Scientist: The starting design is a nanobody against a Flavobacterium VCBS repeat-containing protein, possibly just one domain of it.

Target: MIEKETDLNYSKVVKSFFKDNSDLEVIIKGNIDNLKESYIEVKTKTNSKKYFEEIPAQGTDGFYIADFNGDGKKDFKIVCYYMGSGLASLNVRVIYFFQKDDKKFTKISFDDKIGKNITERDLNADGNFEIITMTLQNHKNHNYWLFNLYNFVNENLVCVNNLMNYPIMVQYLFEENYKVTKKLTMKEMKKYELKRPKEFLIDN

Nanobody: EVQLVESGGGLVQAGESLRLSCAASGSTTDINYMGWYRQPPGKQREGVAAILESGLAIYAESVKGRFAISKANAKNTVYLQMNSLRPEDTAVYYCKVLKEFAEYWGQGTQVTVSS

How does it sit?

Colleague: Every structure and binding effect here is a computational prediction, with nothing measured. Numbering is sequential along each chain, rather than by an antibody scheme. CDR2 lies against target Asp61 and Tyr81 to Met83, while CDR1's Tyr33 meets target Leu90. CDR3 reaches target Ile114, Phe147 and Tyr172, and the framework touches target Phe174.

Scientist: Tell me if Leu56Phe + Ile58Val + Phe101Leu in the nanobody compromises binding.

Colleague: It doesn't; predicted binding strengthens, making this the current lead. In CDR2, Phe56 extends beyond target Asp61 to Thr60 and Tyr81, and Val58 adds target Leu90. In CDR3, Leu101 keeps target Phe147 but gives up Ile114, which binder Tyr33 picks up. No single change can take the credit.

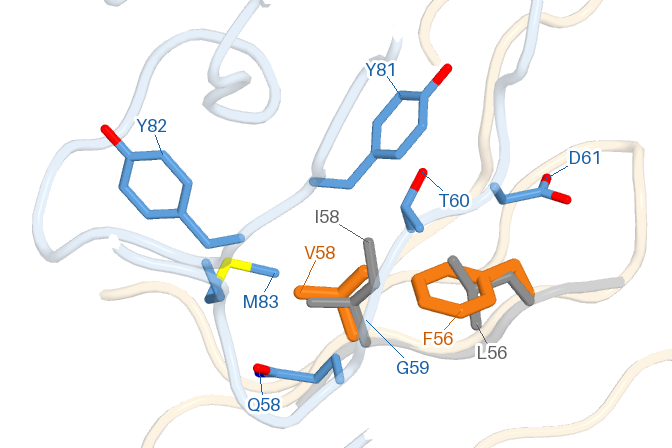
Ile58Val and Leu56Phe near target Thr60, Asp61 and Tyr81, with old side chains gray, new ones orange and target residues blue. Each close-up shows one of several predicted models, with close polar atoms joined by dashes; the text goes by what most predictions agree on, which may be fewer bonds.

Scientist: If the current lead acquires Ser54Asp + Phe56Trp + Val58Tyr, which way would binding move?

Colleague: Sharply downward, most likely, with no reliable pose. Binder Ser54 hydrogen-bonds to target Asp61, so an aspartate there may be repelled, and the larger rings may crowd the surface.

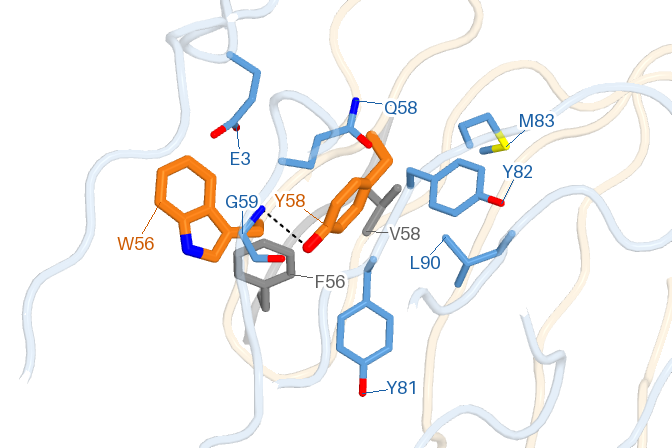
Val58Tyr and Phe56Trp near target Gln58, Tyr81 and Met83.

Scientist: Does Tyr33Phe + Val58Pro + Tyr59Lys improve binding?

Colleague: No, a large regression is predicted, and the pose is uncertain. Phe33 lacks the hydroxyl that presumably bonds Tyr33 to target Leu90's backbone. Proline may distort CDR2, where Tyr59's backbone bonds to target Gln58.

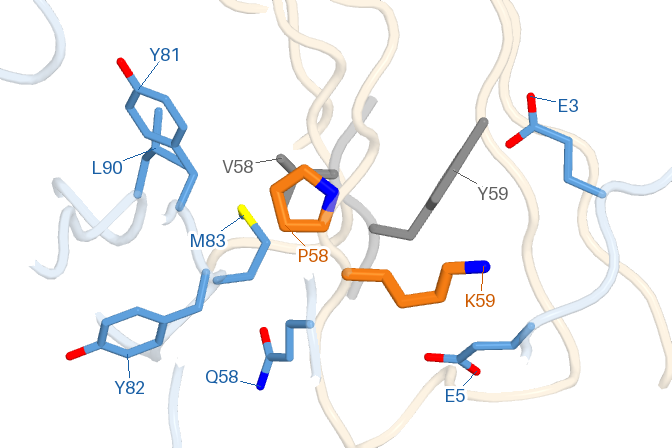
Val58Pro and Tyr59Lys near target Gln58, Tyr82 and Met83.

Scientist: Tell me if Phe56Leu alone compromises binding.

Colleague: Yes, predicted binding weakens. Leucine keeps target Asp61 and Tyr81 but loses Thr60. Binder Tyr33 also loses target Ile114, and binder Glu103 its bond to target Ser89. The broader ring seems to seat the nanobody better.

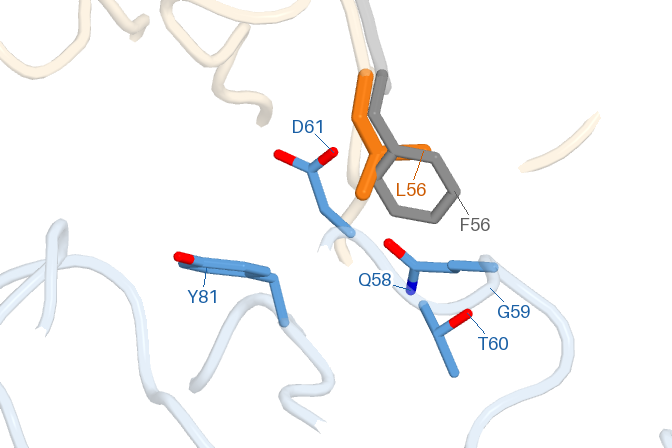
Phe56Leu beside target Thr60, Asp61 and Tyr81.

Scientist: Suppose the current lead acquires Tyr33Ile + Phe56Asp + Tyr59Arg. Where does binding go?

Colleague: Far downward, most likely, with no dependable placement. Two interface rings disappear along with Tyr59's, and Asp56 would bring negative charge beside target Asp61.

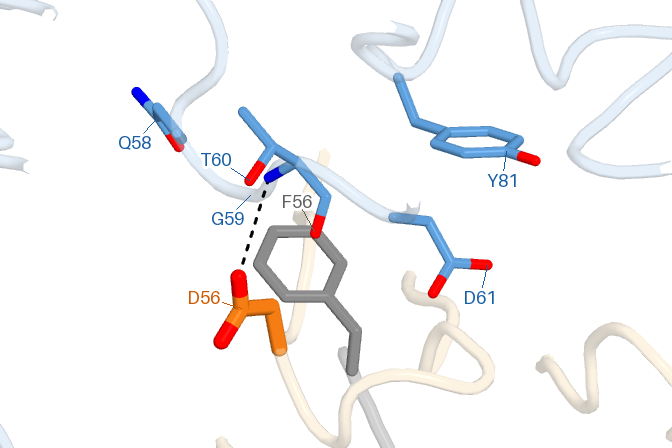
Phe56Asp near target Thr60, Asp61 and Tyr81.

Scientist: Is Tyr33Lys + Phe56Asn + Glu100Asp an improvement?

Colleague: No, it is predicted to be much worse, without a trustworthy pose. Lys33 would put charge against hydrophobic target Leu90 and Ile114, Asn56 offers less surface, and Asp100 may fall short of target Lys116, which Glu100 touches.

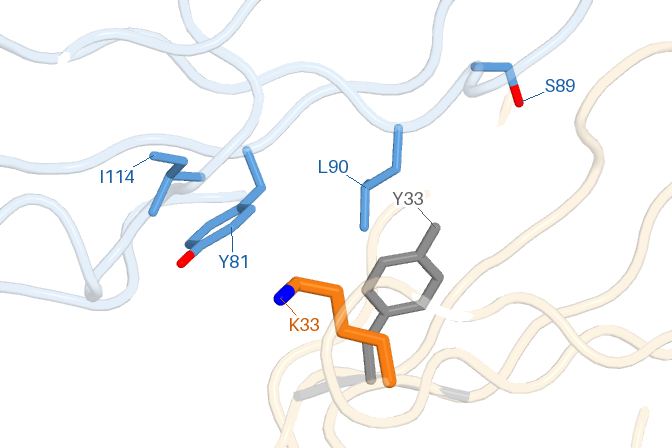
Tyr33Lys near target Ser89, Leu90 and Ile114.

Scientist: Does Leu52Trp + Tyr59Ser + Glu103Phe compromise binding?

Colleague: Yes, severely in the prediction, which finds no convincing pose. Phenylalanine cannot replace Glu103's hydrogen bonds to target Tyr172 and the Ser89 backbone. Tryptophan may also be too bulky where Leu52 meets target Tyr81.

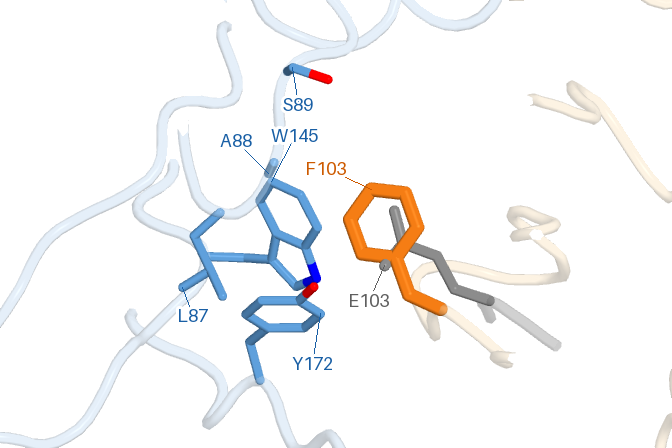
Glu103Phe near target Ala88, Ser89 and Tyr172.

Scientist: With Phe56Lys + Val58Ile + Glu100Arg, which direction would binding take?

Colleague: Steeply downward, most likely, and the pose is unresolved. Ile58 is accommodated in the starting design, so suspicion falls on losing the Phe56 ring or placing Arg100 beside positively charged target Lys116.

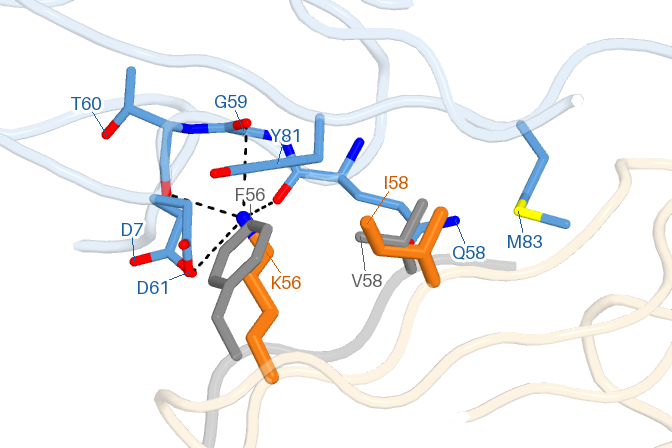
Phe56Lys and Val58Ile near target Asp61, Tyr81 and Met83.

Scientist: Does Leu98Ser represent an improvement?

Colleague: Yes, a predicted improvement, and it becomes the current lead. In CDR3, Leu98 touches target Ile114, whereas serine has no lasting partner. Binder Asp30 gains target Lys116, while binder Val58 loses target Leu90. A smaller residue may let the loops settle differently, though the contacts don't fully explain the gain.

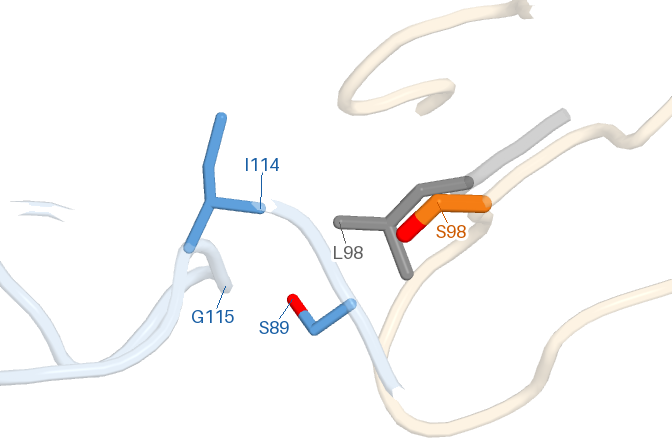
Leu98Ser near target Ser89, Ile114 and Gly115.

Scientist: Tell me if Phe56Lys + Glu100Leu + Leu101Phe compromises binding.

Colleague: Yes, predicted binding falls greatly. Glu100 has no steady partner in the current lead, and Leu100 gains target Ile114 and a backbone bond to Trp145. But Phe101, though still against target Trp145, Phe147 and Val170, loses Leu101's backbone bond to Trp145. Lys56 drops target Thr60, and binder Asp30 loses contact with target Lys116.

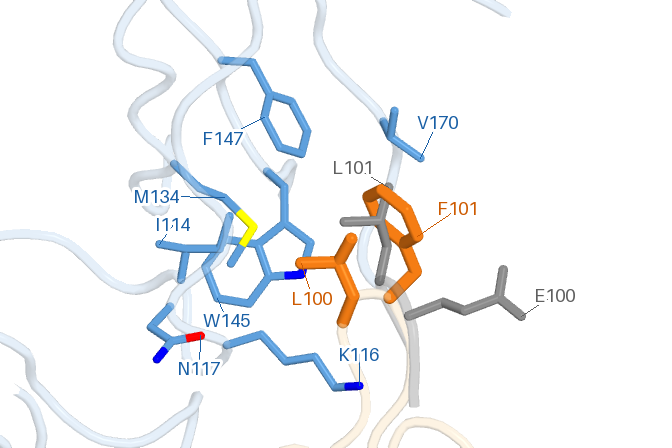
Leu101Phe and Glu100Leu near target Ile114, Trp145 and Phe147.

Scientist: If the current lead takes Val58Leu + Ser98Leu + Leu101Pro, where would binding move?

Colleague: Far downward, most likely, with no credible pose. Besides undoing the favorable serine and enlarging residue 58, this introduces proline, which lacks the amide hydrogen that Leu101 may use to bond to target Trp145.

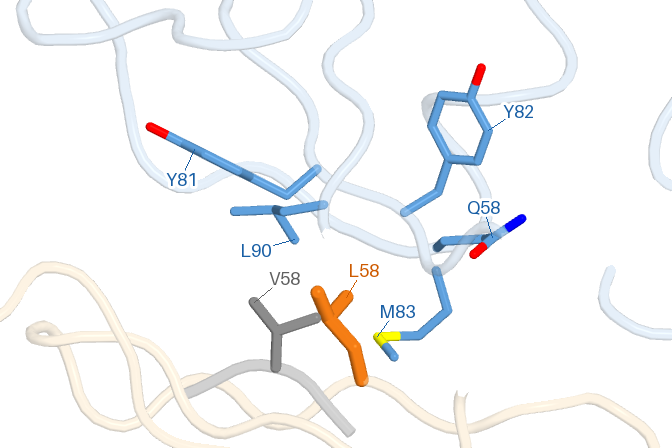
Val58Leu near target Tyr81, Tyr82 and Met83.

Scientist: Does Ala50Ile + Phe56Leu + Ala57Ser improve binding?

Colleague: No, a regression is predicted. In CDR2, Ile50 adds target Met83 to Leu90, Leu56 trades target Thr60 for Tyr81, and residue 57 still only grazes target Gln58. Binder Asp30's salt bridge with target Lys116 disappears. Phe56Leu is unfavorable alone, so it may contribute here.

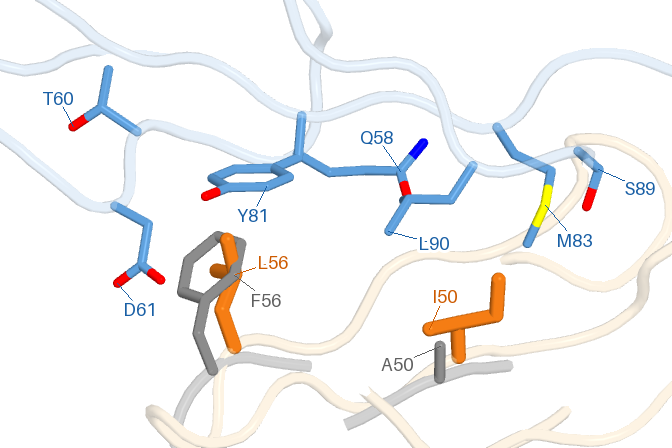
Phe56Leu and Ala50Ile near target Asp61, Met83 and Leu90.

Scientist: Is binding compromised by Tyr33Ile alone?

Colleague: Yes, heavily, in the prediction. Isoleucine still touches target Leu90 but loses the hydrogen bond to its backbone, along with target Ser89 and Ile114. Binder Asp30's salt bridge goes too. Hydrophobicity alone seems insufficient here.

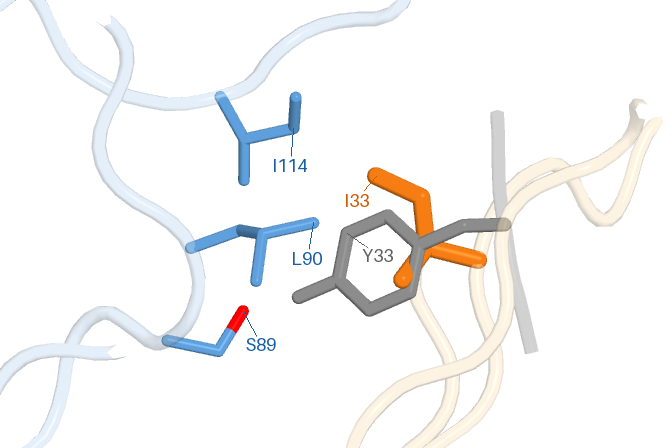
Tyr33Ile beside target Ser89, Leu90 and Ile114.

Scientist: If the current lead acquires Ala57Pro + Tyr59Leu + Glu100Gly, which way does binding move?

Colleague: Upward, most likely, and this becomes the current lead. Pro57 grazes target Gln58 as alanine does, Leu59 loses the backbone bond to that residue, and Gly100 only brushes target Lys116. These contacts don't explain the gain; altered loop shape is one possibility.

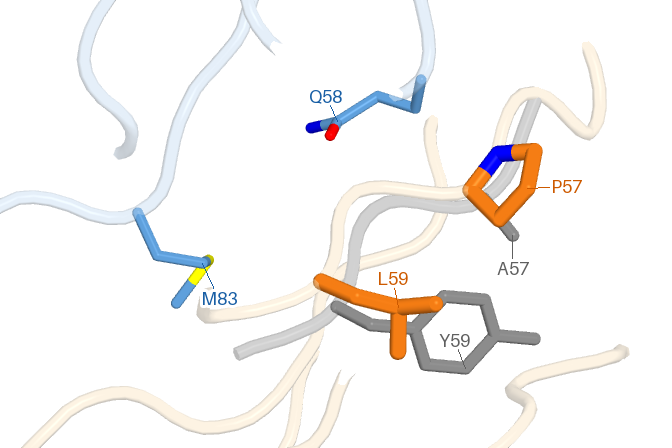
Tyr59Leu and Ala57Pro near target Gln58 and Met83.

Scientist: Is Phe56Lys + Gly100Leu + Leu101Phe an improvement?

Colleague: No, a large predicted regression. Lys56 bonds to target Thr60's backbone and keeps Asp61, but loses Gln58 and Gly59. Leu100 makes only glancing contacts, Phe101 leaves the target's Trp145 patch, and binder Tyr33 loses its bond to target Leu90. A new salt bridge from binder Glu53 to target Lys116 apparently cannot compensate.

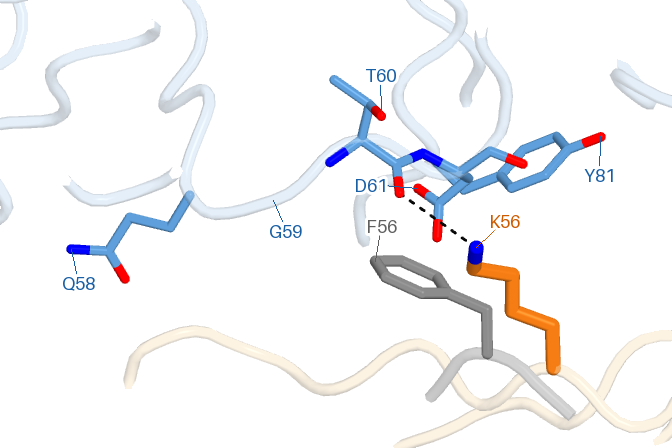
Phe56Lys beside target Gln58, Gly59, Thr60 and Asp61.

Scientist: Tell me if Tyr33Leu compromises binding.

Colleague: Yes, predicted binding drops sharply. Like isoleucine, leucine keeps only target Leu90, without the hydrogen bond, and binder Glu103 loses its bond to target Ser89. Tyrosine's reach and hydroxyl probably both matter.

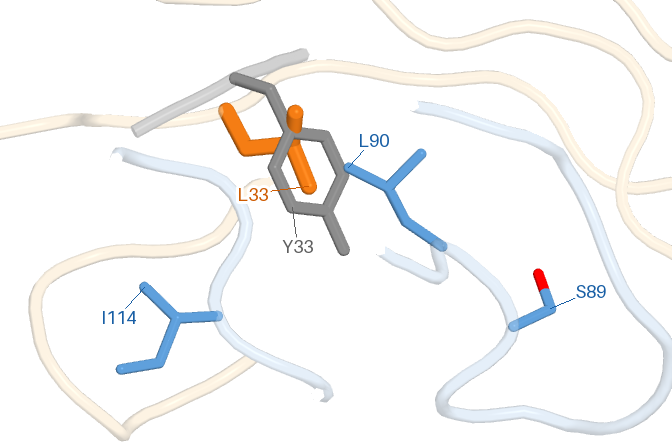
Tyr33Leu beside target Ser89, Leu90 and Ile114.

Scientist: Which design is best overall?

Colleague: The one carrying Leu56Phe + Ala57Pro + Ile58Val + Tyr59Leu + Leu98Ser + Glu100Gly + Phe101Leu. Its predicted binding is far better than the start's, with moderate confidence in the interface.

Final design: EVQLVESGGGLVQAGESLRLSCAASGSTTDINYMGWYRQPPGKQREGVAAILESGFPVLAESVKGRFAISKANAKNTVYLQMNSLRPEDTAVYYCKVSKGLAEYWGQGTQVTVSS

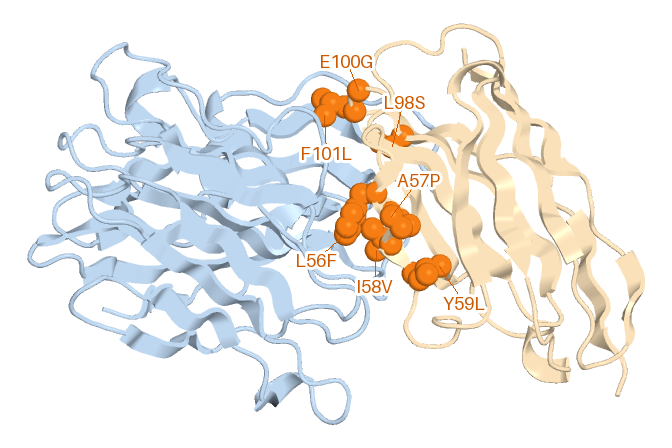
The whole final complex, with the target pale blue, the binder pale orange and side chains that differ from the start as orange spheres.

Scientist: What does this target want from a binder?

Colleague: The predictions favor tyrosine at binder position 33, spanning target Ser89, Leu90 and Ile114, and phenylalanine at 56, covering target Gln58 to Asp61. They also prefer serine to leucine at 98. Single changes support those three choices.

With less direct evidence, they favor compact Val58 against target Tyr81 to Met83, and Leu101 against target Trp145, Phe147 and Val170. Around these hydrophobic contacts, the best design pairs binder Asp30 with target Lys116, binder Ser54 with target Asp61, and binder Glu103 with target Ser89 and Tyr172.

They argue against aliphatic replacements for Tyr33 and against giving up Phe56. Acidic residues beside target Asp61 and extra bulk at binder 52, 58 or 101 also look risky, though those appear only in combinations.